# Reshaping an antibody interface against ephrin-A5

An arginine projects from a loop in the receptor-binding domain of mouse ephrin-A5, offering a positive charge amid phenylalanines, a glutamate and exposed backbone. An antibody Fv directed at this site was edited in successive rounds, each starting from the best design so far. All structures and outcomes described here were computed rather than measured, and real binding may differ.

Target sequence: ADRYAVYWNSSNPRFQRGDYHIDVCINDYLDVFCPHYEDSVPEDKTERYVLYMVNFDGYSACDHTSKGFKRWECNRPHSPNGPLKFSEKFQLFTPFSLGFEFRPGREYFYISSAIPDNGRRSCLKLKVFVRPTN

Starting design: VH: EVQLVQSGAEVKKPGESLKISCKGSGYNFGKLFVGWVRQMPGKGLEWMGDILPVIELIYYSEKFKVQVTISADKSISTAYLQWSSLKASDTAMYYCARDSVKHPFTLEYWGQGTLVTVSS VL: DIVMTQTPLSLSVTPGQPASISCRSSQSLVLSNGSTMLHWYLQKPGQSPQLLIYEASKRAEGVPDRFSGSGSGTDFTLKISRVEAEDVGVYYCMQSFWSPLTFGQGTKVEIK

Co-folded model of the target and the binder:
């Protein structure tokens, strides 16, 4: 199983193009790395986010409010052990319904909202395609 | 016990709208895809599309994408299939079917079907 | 779209005799994890389809062991070792490897 790293911050040029996507296989991982800063950087100069899984309309409009499902919070910009890391396994099956089950050949969508909420001015979004084969 | 219970048979005229329903019970409705399958009289099975209710993530067969709307209301564990303007060619049996927790990407559970008849 | 082709489209079987149904896909149905996304359904007269075999060869719960599935890649077979009256109906293969999900044309099995 492969792991794909996504550094979730506005300075990442992949996000600046507005078409950031990754192609993964079943049972691969997405590792999301939250923004992280030295203690000397004031909190009001840090990026902090809540990340959501959304449908296509939510992705297109960068709007989590009607149909978004909260996945992770990037709320520790000074974490002592480096950036917070959250992982998604693109699995067909979950025995306890704690995560999502993913179908091959389909796209899935993630967006973020800023903490504090500044409207949709800081929209970062990611499209993930789940390949059936390599 | 997993059950999918569909709304009753419909007799309609061309141009009328229609929304049929599929209510799921005995499982976590929001977390599993629920799909719709058409069977025209005397014909085989055609997948129309499905929905993941918790985020309303919808996938359509290209054939049906502009002809129907798939939706869900997770608060009442119900998926919907809707036409804004029925045609005689929409006469068919419509099944809802749910993905499996034990057998990924199978249509393990099926509703009883809703017969839709569209005639002048 | 992945085309699923069943042969024969119709089959008349003497009770107690075996039956065999072929399904061919237009491309491989094997996922990167090794699972084969090919499934078999039976639609008995007047009923909803029911799952018989999943992942090419695995019997669904409650399905009698006279039903077996085999094959990999693009060529698949459903066998009924001894056809009984309750086995009458239309059999479909279906793939869930790639959207849209697609079914074969169906094989009508009758008792003669």
């Amino acid at each position: 199983a492969d792991r794909y790293a996504v550094y979730w911050n506005s300075s990442n040029p992949r996000f600046q193009r507005g078409d950031y996507h990754i192609d993964v296989c079943i049972n691969d991982y997405l590792d999301v790395f939250c923004p992280h800063y030295e203690d000397s950087v004031p909190e009001d100069k840090t990026e902090r986010y809540v990340l959501y899984m959304v449908n296509f309309d939510g992705y297109s409009a960068c709007d989590h409010t009607s149909k978004g499902f909260k996945r992770w919070e990037c709320n520790r910009p000074h974490s002592p052990n480096g950036p917070l890391k959250f992982s998604e396994k693109f699995q067909l099956f979950t025995p306890f319904s704690l995560g999502f089950e993913f179908r091959p050949g389909r796209e899935y969508f993630y967006i973020s909202s800023a903490i504090p909420d500044n409207g949709r001015r800081s929209c970062l979004k990611l499209k993930v395609f789940v390949r059936p084969t390599n | 016990e997993v059950q999918l219970v569909q709304s009753g048979a419909e007799v309609k005229k061309p141009g009328e709208s229609l929304k049929i329903s599929c209510k799921g019970s005995g499982y976590n409705f929001g977390k599993l895809f629920v799909g719709w399958v058409r069977q025209m009289p005397g014909k085989g099975l055609e997948w129309m599309g499905d929905i993941l209710p918790v985020i309303e993530l919808i996938y359509y067969s290209e054939k049906f994408k502009v002809q129907v709307t798939i939706s869900a209301d997770k608060s009442i564990s119900t998926a919907y299939l809707q036409w804004s303007s029925l045609k005689a060619s929409d006469t068919a049996m419509y099944y809802c079917a749910r993905d499996s927790v034990k057998h990924p990407f199978t249509l393990e559970y099926w509703g009883q079907g809703t017969l839709v008849t569209v005639s002048s | 779209d992945i085309v699923m082709t069943q042969t024969p489209l119709s089959l008349s079987v003497t009770p107690g005799q075996p039956a065999s149904i072929s399904c061919r896909s237009s491309q491989s149905l094997v996922l990167s994890n090794g699972s084969t996304m090919l499934h078999w359904y039976l639609q008995k007269p007047g009923q909803s389809p029911q799952l018989l075999i999943y992942e090419a060869s695995k019997r669904a719960e409650g399905v009698p062991d006279r039903f077996s599935g085999s094959g990999s890649g693009t060529d698949f077979t459903l066998k009924i070792s001894r056809v009984e009256a309750e086995d009458v109906g239309v059999y479909y293969c279906m793939q869930s490897f790639w959207s849209p999900l697609t079914f074969g044309q169906g094989t009508k099995v009758e008792i003669k």

Residues are numbered sequentially along each chain, not by an antibody scheme, and binder residues are marked VH or VL.

In the starting model, target R103 formed salt bridges with VH D50 and VH D99 and lay against VH F33 and VH F105. CDR-H2 covered a hydrophobic patch that included target M53, F69 and F100, while the VL loops gathered around target P132.

## Round 1: VH L57R/D99Q and VL W98Y

With VH L57R/D99Q and VL W98Y on the binder, predicted affinity fell far below that of the starting design. The variant could not be placed reliably, so its contacts were unknown. The swaps put a charge where leucine had met target Y108 and F109, neutralized a partner of target R103, and shrank the ring beside target F129 and P132. Any of these could have hurt, and none was kept.

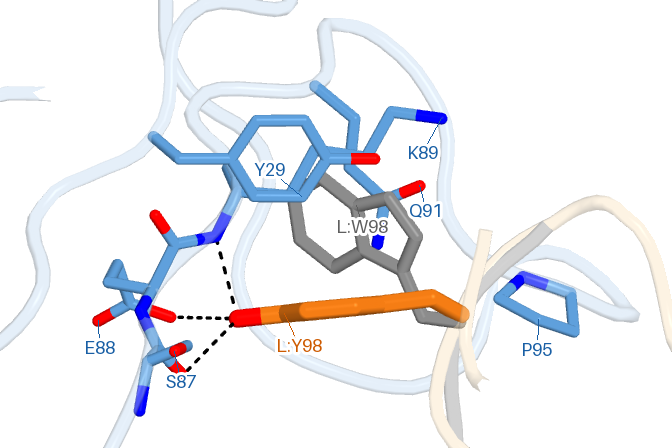
VL W98Y is shown near target Y29, K89 and Q91 with the old binder laid onto the new pose, the old side chain in gray, the new in orange and target residues in blue. These views use one predicted model apiece and draw its polar contacts as dashes; a bond that most other predictions lack is treated as absent in the text.

## Round 2: VH F33Y

Binding was examined for VH F33Y, and the prediction was a gain over the starting design. Tyrosine preserved this CDR-H1 position's packing against target R103, added packing against target E101, and hydrogen-bonded to the E101 backbone and target Y108. The hydroxyl probably satisfied nearby polar groups without sacrificing the ring. Elsewhere, VL S99 gained a hydrogen bond to the target backbone and VH Y59 lost one. The swap was carried forward.

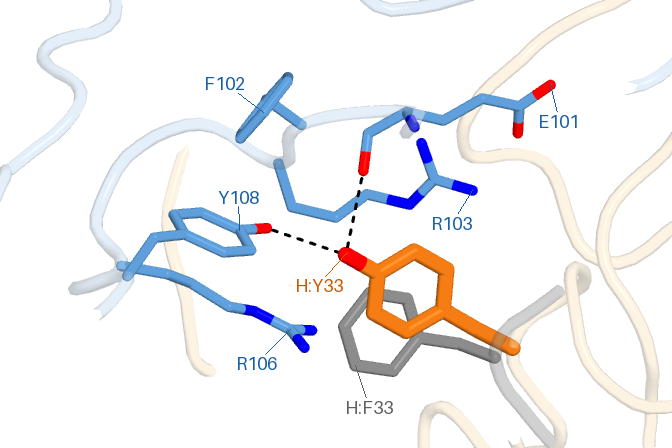
VH F33Y is shown with target E101, R103 and Y108.

## Round 3: VH Y33D/P104M and VL M37F

Once VH Y33D/P104M and VL M37F were made, binding was expected to be much poorer. VH D33 formed a salt bridge with target R103 but gave up the tyrosine's hydrogen bonds. VH M104 reached beyond target L92 and F93 to Q91 and E101, and VL F37 settled against target L92. These additions evidently did not compensate. Losing the tyrosine was a plausible cause, though not an isolated one, and the set was dropped.

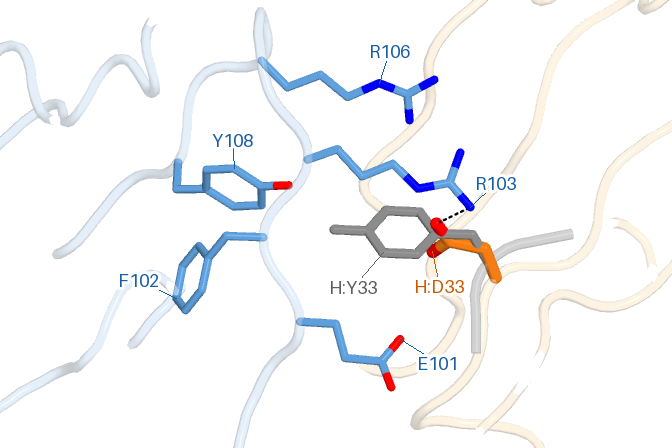
VH Y33D is shown with target E101, R103, R106 and Y108.

## Round 4: VH Y33E/L57Y/Y59E

Benchmarked against the best design so far, VH Y33E/L57Y/Y59E ranked far lower for predicted binding. No dependable model of the complex emerged. Glutamates might seem natural partners for target R103 and R106, but they replaced rings that had rested against those arginines, while VH L57Y added bulk beside target Y108 and F109. The effects could not be separated, and the swaps were discarded.

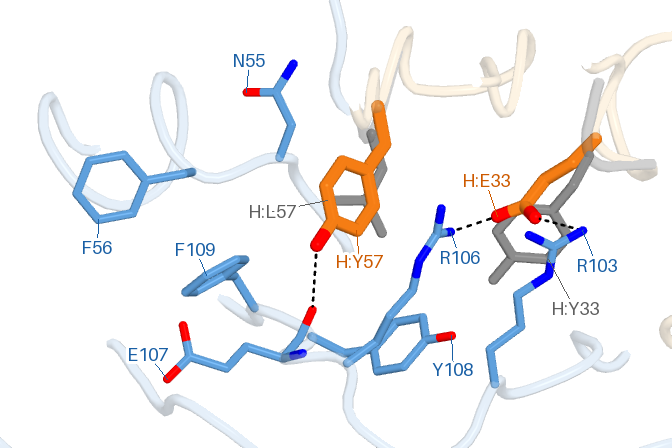
VH Y33E/L57Y is shown with target N55, R103, Y108 and F109.

## Round 5: VH V54W/E56W/V101M

With VH V54W/E56W/V101M in place, computed affinity decreased. VH W54 extended from target F69 and F100 across S97, L98 and G99. VH W56 kept its backbone hydrogen bond to target N55 but lost the salt bridge to target K67, and VH M101, like the valine, only grazed target F93. The lost charge or the added bulk in CDR-H2 may have outweighed the broader packing. The variant was set aside.

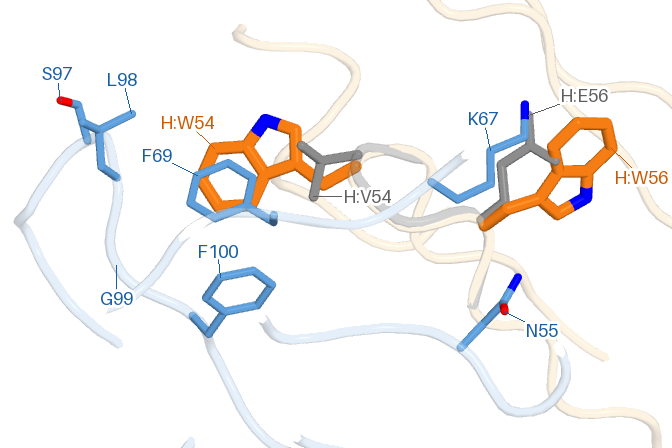
VH V54W/E56W is shown with target N55, K67, F69 and F100.

## Round 6: VH E56D/P104G and VL S99L

For VH E56D/P104G with VL S99L, the predicted result was parity with the best design so far. The shorter VH D56 lost the salt bridge to target K67, and VH G104 retained little contact with target L92 and F93. VL L99 still lay against target R106 but lacked the serine's hydrogen bonds. A new hydrogen bond from VH N28 to target S97 may have offset some losses. Nothing was carried forward.

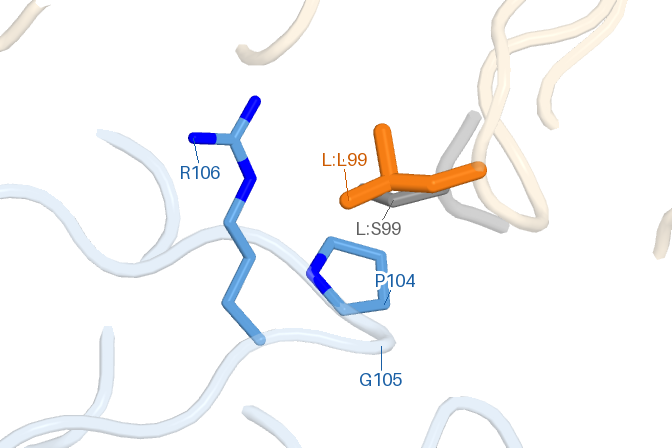
VL S99L is shown with target P104, G105 and R106.

## Round 7: VL F97M

When VL F97M was made, binding was expected to be comparable. Methionine in CDR-L3 kept the contact with target P132 but lost T133, and neighboring VL W98 lost its packing against target G105 and F129. Meanwhile CDR-L1 picked up target C25, I26 and T133, suggesting that contact had merely been redistributed. The phenylalanine stayed.

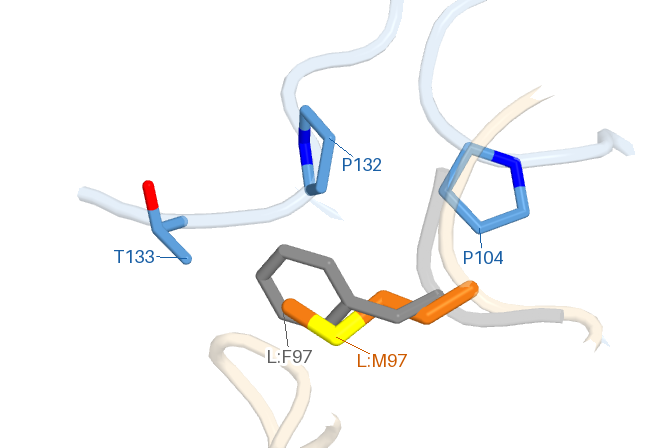
VL F97M is shown with target P104, P132 and T133.

## Round 8: VH K102I

Set against the best design so far, VH K102I ranked about equally for predicted binding. Both side chains at this CDR-H3 position only brushed target F93, so the hydrophobic replacement probably had little surface to bury. The lysine was retained.

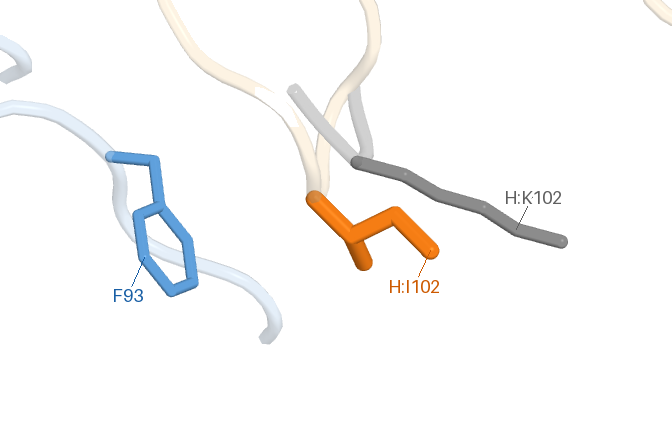
VH K102I is shown with target F93.

## Round 9: VH K31R/L32K/I58P

With VH K31R/L32K/I58P on the binder, predicted affinity increased. VH L32 had scarcely reached target E101, whereas lysine lay against it and formed a salt bridge. VH R31 added contact with target F100 and hydrogen-bonded to the backbone of target G99 instead of S97. Neither residue at VH position 58 made a lasting target contact. The new charge pair was an attractive explanation, but no swap was tested alone. All three were carried forward.

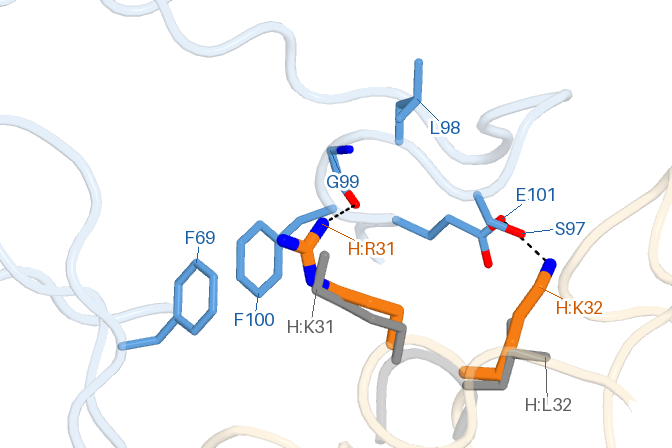
VH K31R/L32K is shown with target F69, S97, G99, F100 and E101.

## Round 10: VH Y33K

Binding was examined for VH Y33K, and the prediction was a large loss. Lysine kept the hydrogen bond to the backbone of target E101, but lost the one to target Y108 and brought a positive charge close to target R103. Repulsion and the missing ring probably both contributed. The tyrosine stayed.

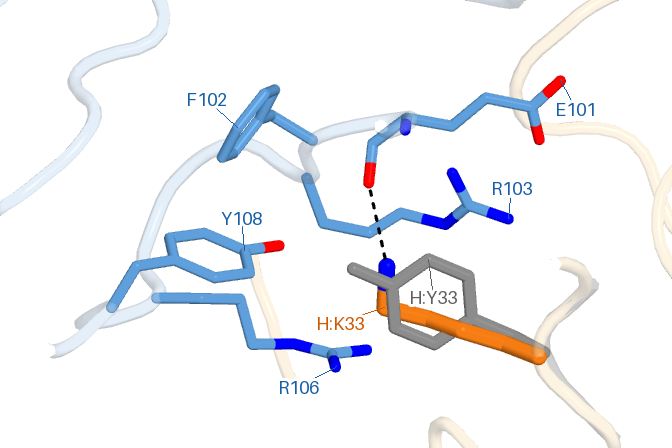
VH Y33K is shown with target E101, R103 and Y108.

## Round 11: VH F105N

Once VH F105N was made, binding was expected to be better. The phenylalanine in CDR-H3 had rested against target R103 and P104. Asparagine gave up the proline contact but stayed against the arginine and hydrogen-bonded to it. An amide oxygen can accept a hydrogen bond from a guanidinium group, which may have suited this spot better than a large nonpolar ring. The swap was kept.

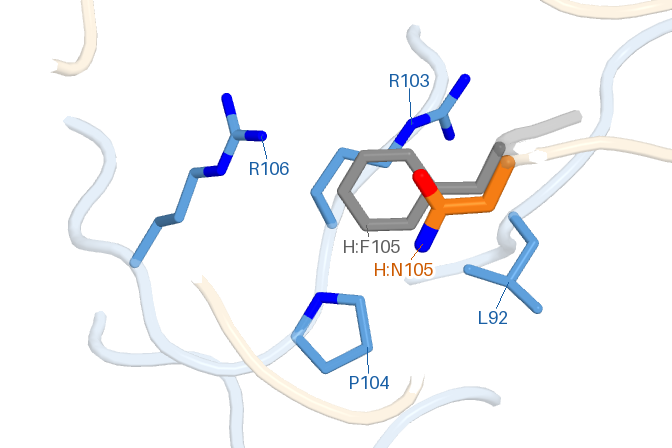
VH F105N is shown with target L92, R103 and P104.

## Round 12: VH H103R

Benchmarked against the best design so far, VH H103R ranked about level for predicted binding. Neither side chain engaged the target consistently, which probably explained the indifference despite small shifts in neighboring contacts. The swap was not adopted.

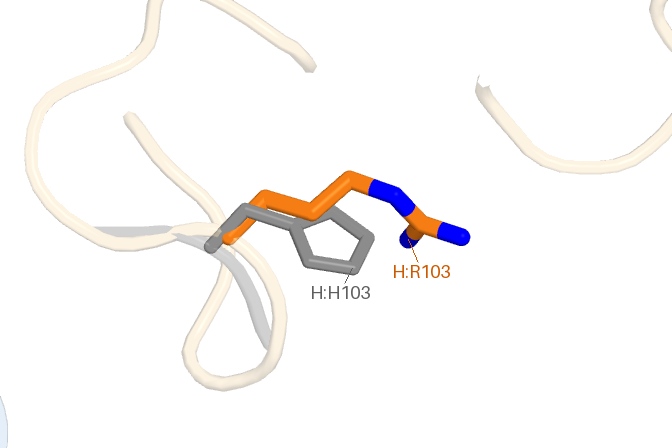
VH H103R is shown with no target residue near enough to draw.

## Round 13: VH H103Y

With VH H103Y in place, computed affinity roughly matched that of the best design so far. Tyrosine also found no steady partner on the target, and scattered gains and losses elsewhere appeared to cancel. The histidine remained.

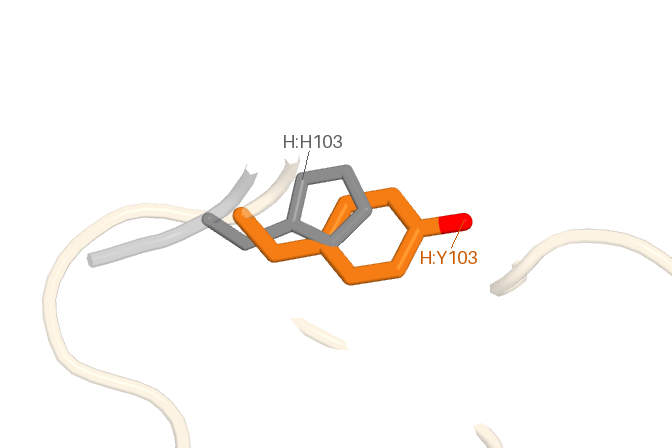
VH H103Y is shown without target residues, none being close enough.

## Round 14: VH R31D

For VH R31D, the predicted result was parity in binding. Arginine had hydrogen-bonded to the backbone of target L98 and G99, whereas aspartate only skimmed target L98 and E101. Tolerance of this charge reversal suggested that the arginine mattered little, and that the gain in round 9 owed more to VH L32K or VH I58P. The arginine was left in place.

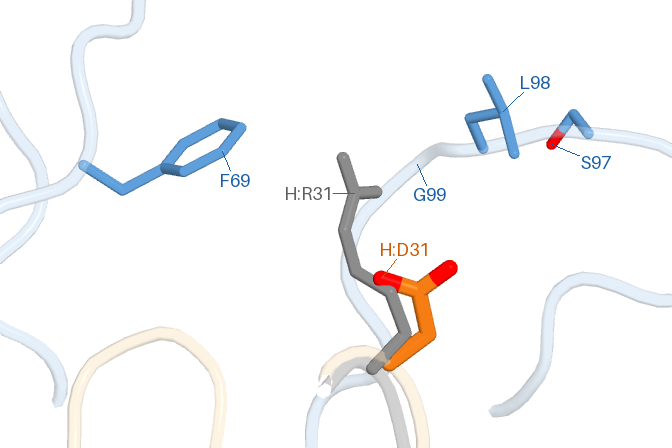
VH R31D is shown with target F69, S97, L98 and G99.

## Round 15: VH V54L/P104G and VL S99N

When VH V54L/P104G and VL S99N were made, binding was expected to be comparable. VH L54 covered target F69 and F100 as valine had, and VL N99 maintained hydrogen bonds to target R106 and the nearby backbone. VH G104 loosened contact with target L92 and F93, but VL L31 and VL M37 closed in on L92, perhaps compensating. These swaps were not kept.

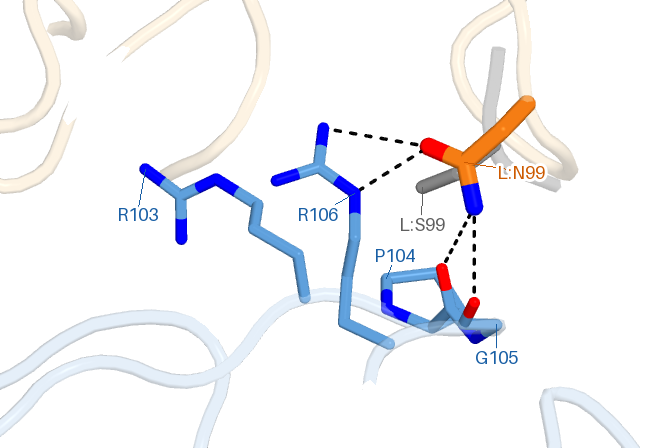
VL S99N is shown with target R103, P104, G105 and R106.

## The resulting design: VH K31R/L32K/F33Y/I58P/F105N

The best design overall came from round 11 and included the swaps from rounds 2 and 9, with VL unchanged. It ranked far above the start for predicted binding, and its interface was modelled with confidence.

Final design: VH: EVQLVQSGAEVKKPGESLKISCKGSGYNFGRKYVGWVRQMPGKGLEWMGDILPVIELPYYSEKFKVQVTISADKSISTAYLQWSSLKASDTAMYYCARDSVKHPNTLEYWGQGTLVTVSS VL: DIVMTQTPLSLSVTPGQPASISCRSSQSLVLSNGSTMLHWYLQKPGQSPQLLIYEASKRAEGVPDRFSGSGSGTDFTLKISRVEAEDVGVYYCMQSFWSPLTFGQGTKVEIK

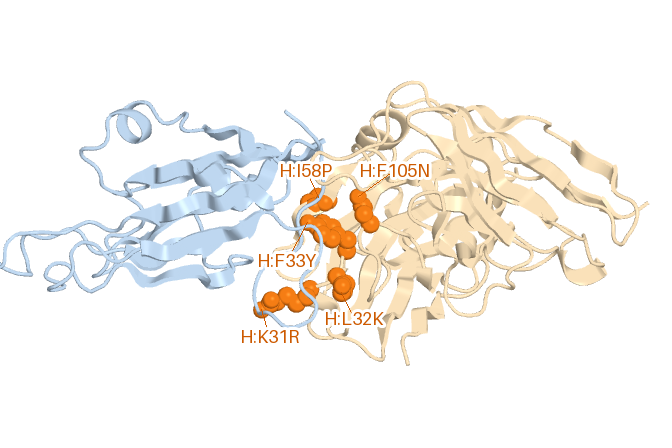
The final complex is shown with the target in pale blue, the binder in pale orange and side chains that differ from the start as orange spheres.

## What the target wanted from a binder

The predictions favored surrounding target R103 with complementary groups: a hydroxyl-bearing ring at VH 33 and a small amide at VH 105, each supported by a single swap, alongside the retained acid at VH 99. A positive side chain at VH 32, facing target E101, was favored as part of a group.

The rest of the modelled interface rested on aliphatic residues at VH 52, 54, 55 and 57 over the hydrophobic patch, an acid at VH 50 and a ring at VH 59 against target R106, and large nonpolar side chains at VL 97 and 98 around target P132. VH 31, 102 and 103 tolerated the changes tried without benefit.

The predictions argued most directly against lysine at VH 33. Combinations that put an acid there, placed tryptophans in CDR-H2, or altered VH L57 together with other interface residues also fared poorly. At this site they favored well-placed polar partners over added bulk.